Client: The target is a two component transcriptional regulator of the bacterial LytTR family: MIRALIVDDSELARFELEHQLRSHPQIQIVGQADDIHSAEALIESAAPDLLFLDIDLPGGNALQLLERLEHIPPIIFTTAFEQYALKAFEFNTVDYLLKPIQPERLAKALAKVDVPAERQSLLTPESQIFVKDGERCFLVKLKDIRCLEAVGNYSQLYFGAHSPLLYRSLNKIEERLDPNVFFRASRQHIVNLSYVEHVEPWSNGGLRLKLKGGQEIEVSRRQSGVLKQMLSF

The starting binder is a nanobody, numbered sequentially along its chain: EVQLVESGGGLVQAGGSLRLFCAASGFTIGNYVTAWLRQAPGKRREWVALILPSGTPSYAKSVKDRFTISRDNAKNTVSLQMNSLKPEDTAIYFCAKAEIIGGEVYASWGQGTQVTVSS

Predicted complex (target, then binder):
Amino acid sequence: MIRALIVDDSELARFELEHQLRSHPQIQIVGQADDIHSAEALIESAAPDLLFLDIDLPGGNALQLLERLEHIPPIIFTTAFEQYALKAFEFNTVDYLLKPIQPERLAKALAKVDVPAERQSLLTPESQIFVKDGERCFLVKLKDIRCLEAVGNYSQLYFGAHSPLLYRSLNKIEERLDPNVFFRASRQHIVNLSYVEHVEPWSNGGLRLKLKGGQEIEVSRRQSGVLKQMLSF
Amino acid sequence: EVQLVESGGGLVQAGGSLRLFCAASGFTIGNYVTAWLRQAPGKRREWVALILPSGTPSYAKSVKDRFTISRDNAKNTVSLQMNSLKPEDTAIYFCAKAEIIGGEVYASWGQGTQVTVSS
Repeated sequence: MIRALIVDDSELARFELEHQLRSHPQIQIVGQADDIHSAEALIESAAPDLLFLDIDLPGGNALQLLERLEHIPPIIFTTAFEQYALKAFEFNTVDYLLKPIQPERLAKALAKVDVPAERQSLLTPESQIFVKDGERCFLVKLKDIRCLEAVGNYSQLYFGAHSPLLYRSLNKIEERLDPNVFFRASRQHIVNLSYVEHVEPWSNGGLRLKLKGGQEIEVSRRQSGVLKQMLSF
Repeated sequence: EVQLVESGGGLVQAGGSLRLFCAASGFTIGNYVTAWLRQAPGKRREWVALILPSGTPSYAKSVKDRFTISRDNAKNTVSLQMNSLKPEDTAIYFCAKAEIIGGEVYASWGQGTQVTVSS
């Protein structure tokens, strides 16, 4: 049973989608929302496995909703405009559906949805977050982030050729991360251990990490002790 | 349930080769630092080789250039190719992983597999 939420400001669009979903008994509609505030509240309370999100919400509210969420469930976007699809997004959306939604296209999109196993308190490497960088928007899987760097009240995320800022401290982000995947190297850095190519000695018994792509991250003296324990069996 | 099961041990003549396998269940092996250790009779357990989540290997000096650690994420296994074996390589070989729980590092390992190298 896939628990789905519909976010669309058009009552007719929500009704049509709900009607078509009756042919898909694996889908349970757990709520509907017509604005970002009610959608955010429903996402928090219902914890859906799938989001149908109208990208054409007035005033760009679809992006505002994504910015508010700590992490993003799998999304099927709906849109009235073929050419306006999310060109700036670099992410793994389930699908895009052009309105009016064709039943065959809905069926194909739903076939791509995986049933989540069990809910966990920590985010997984497959979890995704939304990050905005000027005009560009990203849905980024955590496994694709090689490191995070503290920059004032922001955290700078490094993935691919991009380094956008997220308005959240490293301490807050760290609370949701698995320390076996994301290692707190210092007050300034969290490092994805799957991107560490070399661990080198550094001054005064500390360590330095070399990442895929060439970044070098100094490990604090305290955290070097933890890393040495992981490496010295 | 988390398990590490070693296999591939046996009797081999000096200069020969063996490949050890470690099958992991209950966790994704590629997310952890994993290693091979060995313990010879009357000796302390010693580190042999490890592999980082990135796939980068590291080796003890005594086995460098003779042993190769590798990981198969699809099969959830780690292996150790042992070449040019010497009698001093005779030991029980253990597969292990390191884990952080509550800020502390813990090791888990299996029952081991016997490797005996005759002269």

Consultant: Every structure and binding outcome here comes from computation rather than measurement.

Client: What does S58L, in the binder's CDR2, do?

Consultant: It makes a far poorer predicted binder than the starting design. Ser58 has no consistent contact with the target, yet with leucine there the nanobody cannot be placed with confidence. No lost contact explains this, though a larger, nonpolar side chain may be hard to accommodate. The starting design remains the running best.

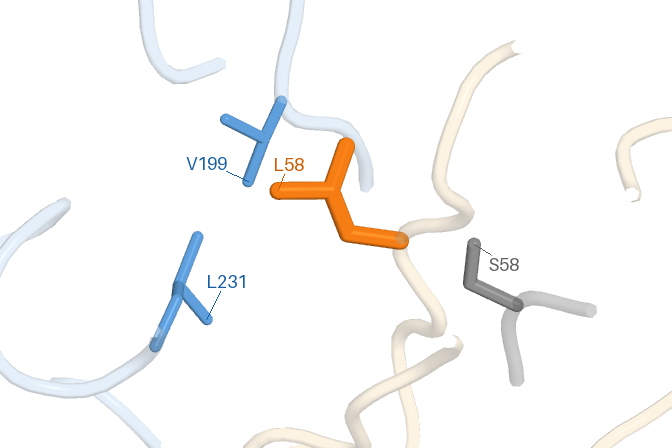
The binder's S58L mutation, with the old side chain in gray, the new one in orange, and target residues Val199 and Leu231 in blue. In every panel, a dashed line is a polar contact in that particular model; the text counts only contacts that most of the models share.

Client: How about E99H in CDR3?

Consultant: That variant is a better predicted binder and becomes the running best. Glu99 only grazes the target's Asn180, and His99 does the same, so the contacts don't account for the gain. Removing a negative charge might help, or histidine might suit the loop's shape.

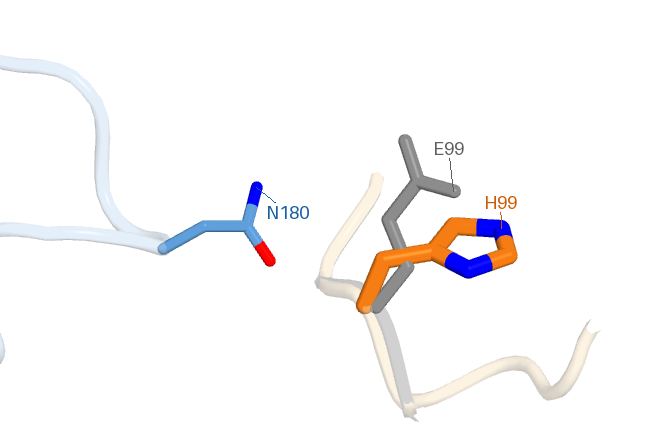
The binder's E99H mutation beside target residue Asn180.

Client: And its neighbour in CDR3, A98T?

Consultant: A better predicted binder again, so A98T joins E99H in the running best. Ala98 rests against the target's Met230 and Phe233. Threonine keeps those contacts and adds a hydrogen bond to the backbone of Met230. That bond probably explains the gain: threonine is compact enough to fit beside these nonpolar side chains while offering a hydroxyl to the main chain.

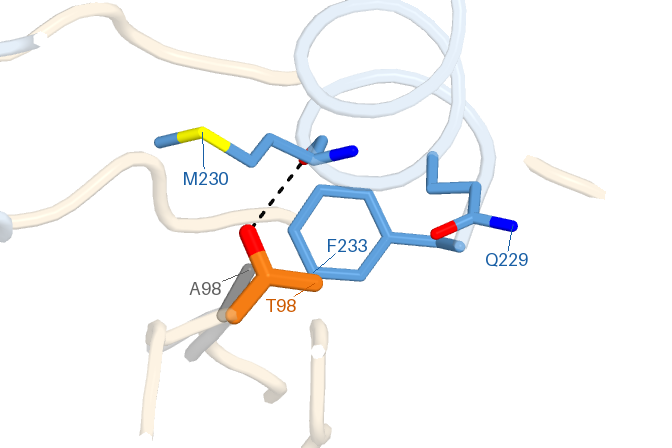
The binder's A98T mutation with target residues Gln229, Met230 and Phe233.

Client: What happens with T56L in CDR2?

Consultant: The result is a much poorer predicted binder, and the running best stands. Thr56 lies against the target's Glu197 and hydrogen bonds to its backbone. Leucine touches Glu197 and His198, but it has no hydroxyl and the bond disappears. Elsewhere, the binder's Leu52 gains contact with target Leu231, while binder Ser54 meets target Val196 and forms a backbone-to-backbone hydrogen bond with target Leu193. Those additions apparently cannot make up for losing threonine's bond.

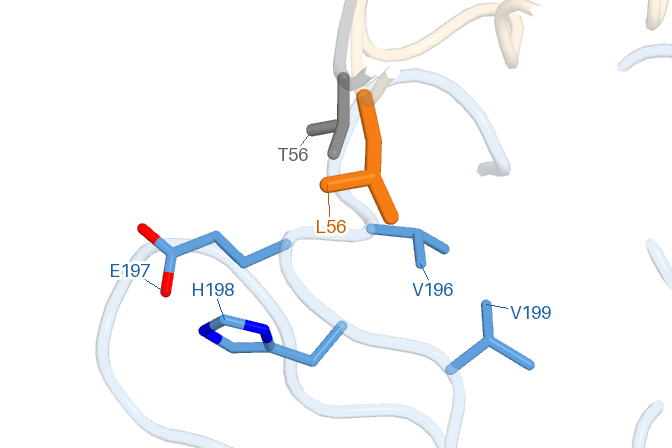
The binder's T56L mutation with target residues Val196, Glu197, His198 and Val199.

Client: Back in CDR3, how does I100Y fare?

Consultant: It is a far poorer predicted binder, so isoleucine stays. Ile100 nestles against the target's Pro179, Phe183 and Met230, and its backbone hydrogen bonds to target Asn180. The tyrosine variant has no reliable placement, so its contacts are unknown. My inference is that this nonpolar patch suits a branched aliphatic side chain better than a long ring with a polar tip.

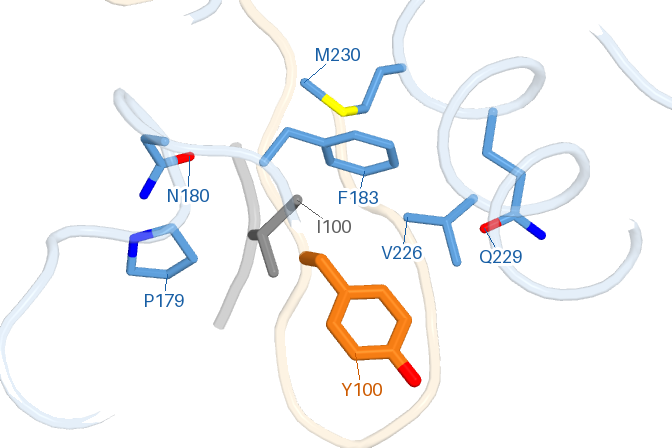
The I100Y variant laid onto the earlier design's pose, with target residues including Pro179, Asn180, Phe183 and Met230.

Client: What about L50D in CDR2?

Consultant: This is also a much poorer predicted binder, and it is dropped. Leu50 only brushes the target's Leu231, but with aspartate no dependable complex emerges. So light a contact hardly explains so large a loss. The likelier cost is putting a charge beside a nonpolar surface, where it would have to shed water.

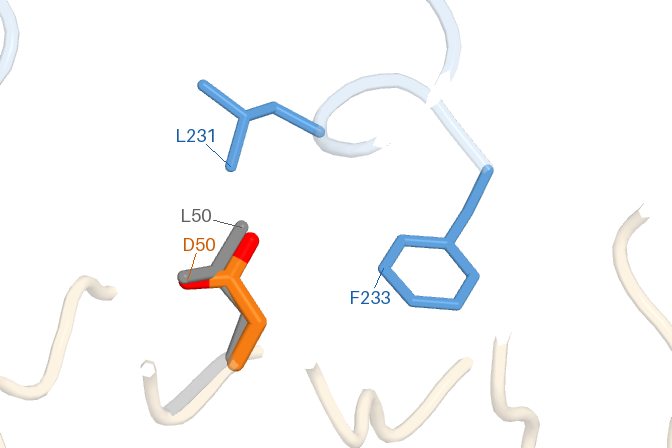
The L50D variant overlaid on the earlier design's pose, with target residues Leu231 and Phe233.

Client: Moving to CDR1, what does Y32N give?

Consultant: A far poorer predicted binder, which leaves the running best unchanged. Tyr32 leans on Asn180 in a target loop, and with asparagine in its place the binding arrangement becomes uncertain. The broad aromatic ring probably supplies a surface that a short amide cannot, and it may also support CDR1.

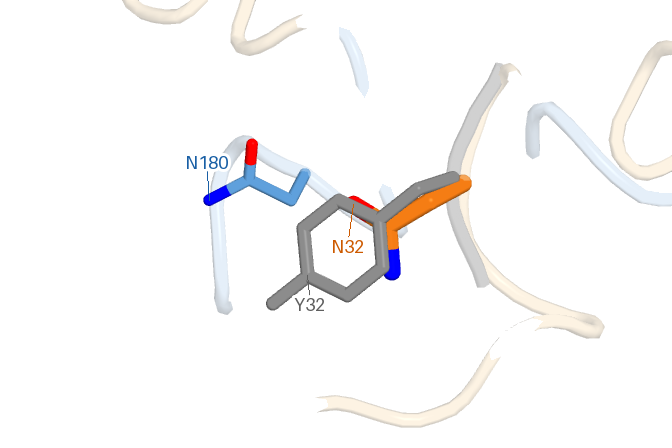
The Y32N variant superimposed on the earlier design's pose, with target residue Asn180.

Client: And G30S, in the same loop?

Consultant: It is about as good a predicted binder as the running best, which keeps Gly30. Neither glycine nor serine makes lasting contact with the target, consistent with a small change outside the contact surface mattering little.

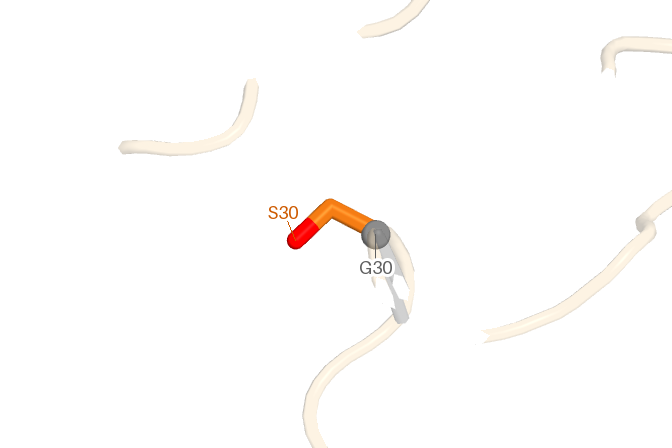
The binder's G30S mutation, with no target residue near enough to be drawn.

Client: What comes of V105E in CDR3?

Consultant: The nanobody becomes a much poorer predicted binder, so Val105 is retained. Valine sits against Val226, Gln229 and Met230 on a target helix, whereas the glutamate variant cannot be positioned reliably. That largely nonpolar stretch offers no positive partner for a carboxylate, which plausibly explains the loss.

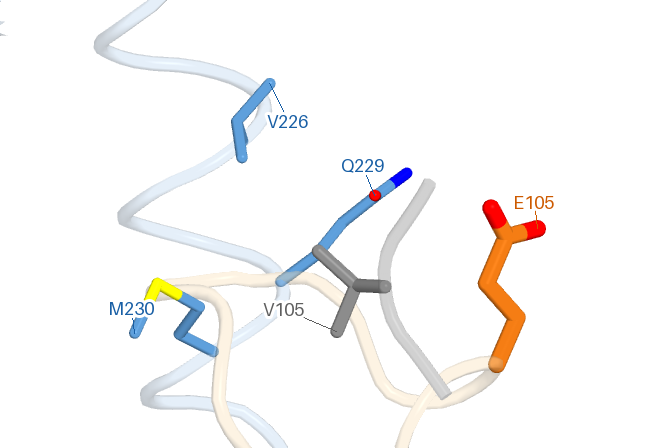
The V105E variant laid onto the earlier design's pose, with target residues Val226, Gln229 and Met230.

Client: How does V33L in CDR1 compare?

Consultant: It is a far poorer predicted binder and is not carried forward. Val33 contacts the target's Leu231 and Phe233, while leucine leaves the complex without a trustworthy arrangement. Both side chains are hydrophobic, so size and shape are the likely issue. Leucine reaches farther and branches one carbon later.

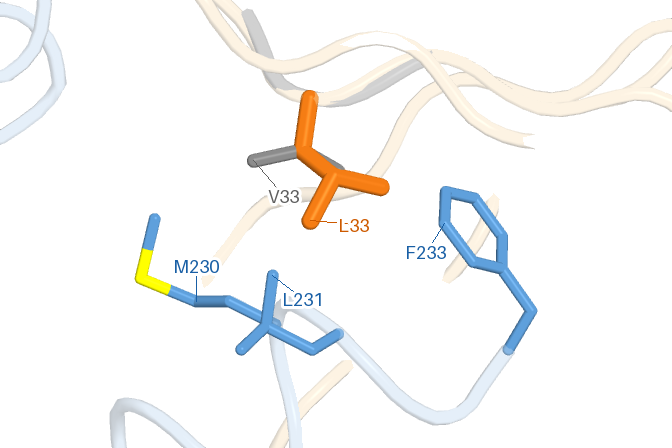
The V33L variant overlaid on the earlier design's pose, with target residues Met230, Leu231 and Phe233.

Client: What about N31T, also in CDR1?

Consultant: This gives a better predicted binder, and the running best now carries N31T, A98T and E99H. Asn31 touches the target's Val181, whereas Thr31 touches the adjacent Asn180, which binder residues Tyr32 and Ile100 also engage. The compact, branched threonine may fit this target loop more neatly, although a swapped contact alone doesn't establish why.

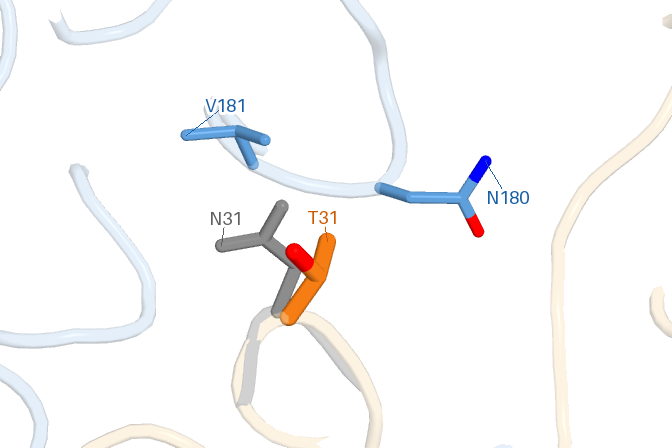
The binder's N31T mutation with target residues Asn180 and Val181.

Client: With Thr31 in the binder, what does L50D do?

Consultant: Once more it yields a much poorer predicted binder, and Leu50 stays. As before, leucine makes only glancing contact with target Leu231, and the aspartate variant has no convincing placement. The repeat suggests that aspartate is unsuitable at this CDR2 position, whether it disturbs the interface or the nanobody's own packing.

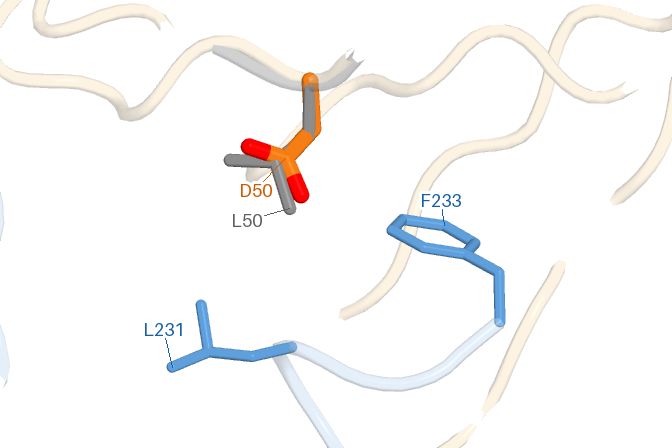
The L50D variant carrying Thr31, laid onto the earlier design's pose, with target residues Leu231 and Phe233.

Client: And T56L on this running best?

Consultant: It is a poorer predicted binder, so Thr56 is kept. Leucine again touches the target's Glu197 and His198 while giving up the hydrogen bond to the Glu197 backbone. This time binder Leu50 gains contact with target Phe233, and binder Ser54 with target Val196. In both backgrounds, the hydroxyl's bond seems to be worth more than the added packing.

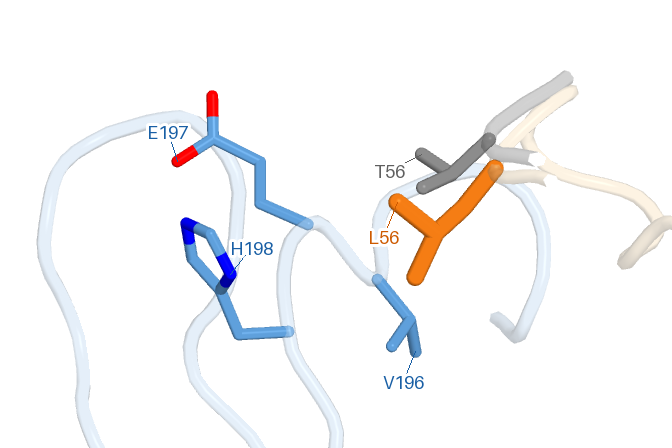
The binder's T56L mutation with target residues Val196, Glu197 and His198.

Client: How does V33L fare in the same background?

Consultant: It remains a far poorer predicted binder and is set aside. Where Val33 meets the target's Leu231 and Phe233, Leu33 has no persistent target contact. The nanobody shifts on the target, and its Thr56 loses the hydrogen bond to the backbone of target Glu197. This fits the idea that leucine is too bulky for the original arrangement.

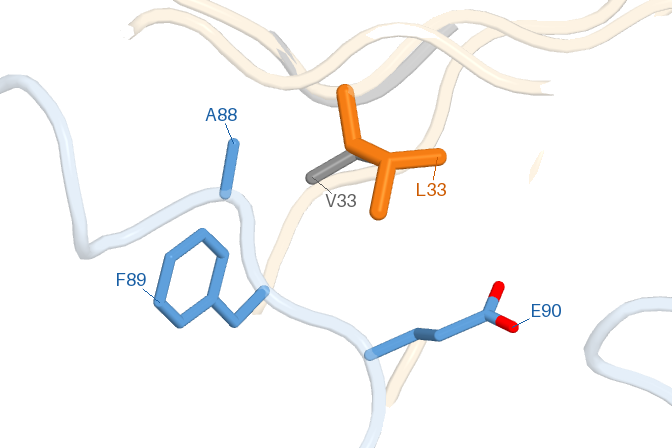
The V33L mutation with the old binder laid onto the new pose, showing target residues Ala88, Phe89 and Glu90.

Client: Which design is best overall?

Consultant: The one with N31T, A98T and E99H. It is a far better predicted binder than the start, and its modelled interface is moderately confident. Its sequence is: EVQLVESGGGLVQAGGSLRLFCAASGFTIGTYVTAWLRQAPGKRREWVALILPSGTPSYAKSVKDRFTISRDNAKNTVSLQMNSLKPEDTAIYFCAKTHIIGGEVYASWGQGTQVTVSS

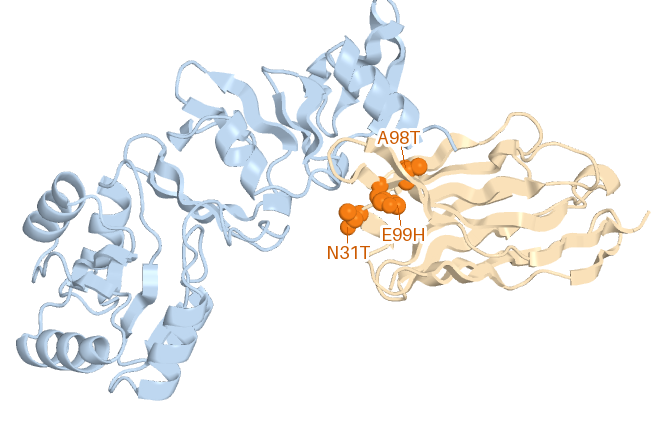
The whole final complex, with the target in pale blue, the binder in pale orange, and the side chains from N31T, A98T and E99H as orange spheres.

Client: So what does this target want from a binder?

Consultant: The predictions favor closely fitting, mostly nonpolar side chains around the target's Met230, Leu231 and Phe233. The binder's Val33, Ala35, Leu37 and Ala96 gather around Phe233, though only Val33 is tested by mutation. Its aliphatic Ile100 and Val105 cover Met230 and the surface nearby.

They also favor small hydroxyl side chains that reach the target's backbone: binder Thr98 to Met230, Thr56 to Glu197, and the untested Ser54 to Val196. Near target Asn180, they prefer threonine at binder position 31, tyrosine at 32 and histidine at 99.

On the binder, they argue against negative charge at 50 or 105, tyrosine at 100, asparagine at 32, and leucine at 33, 56 or 58. Matching the shape and keeping the hydrogen bonds to the target's backbone is expected to help more than adding hydrophobic bulk.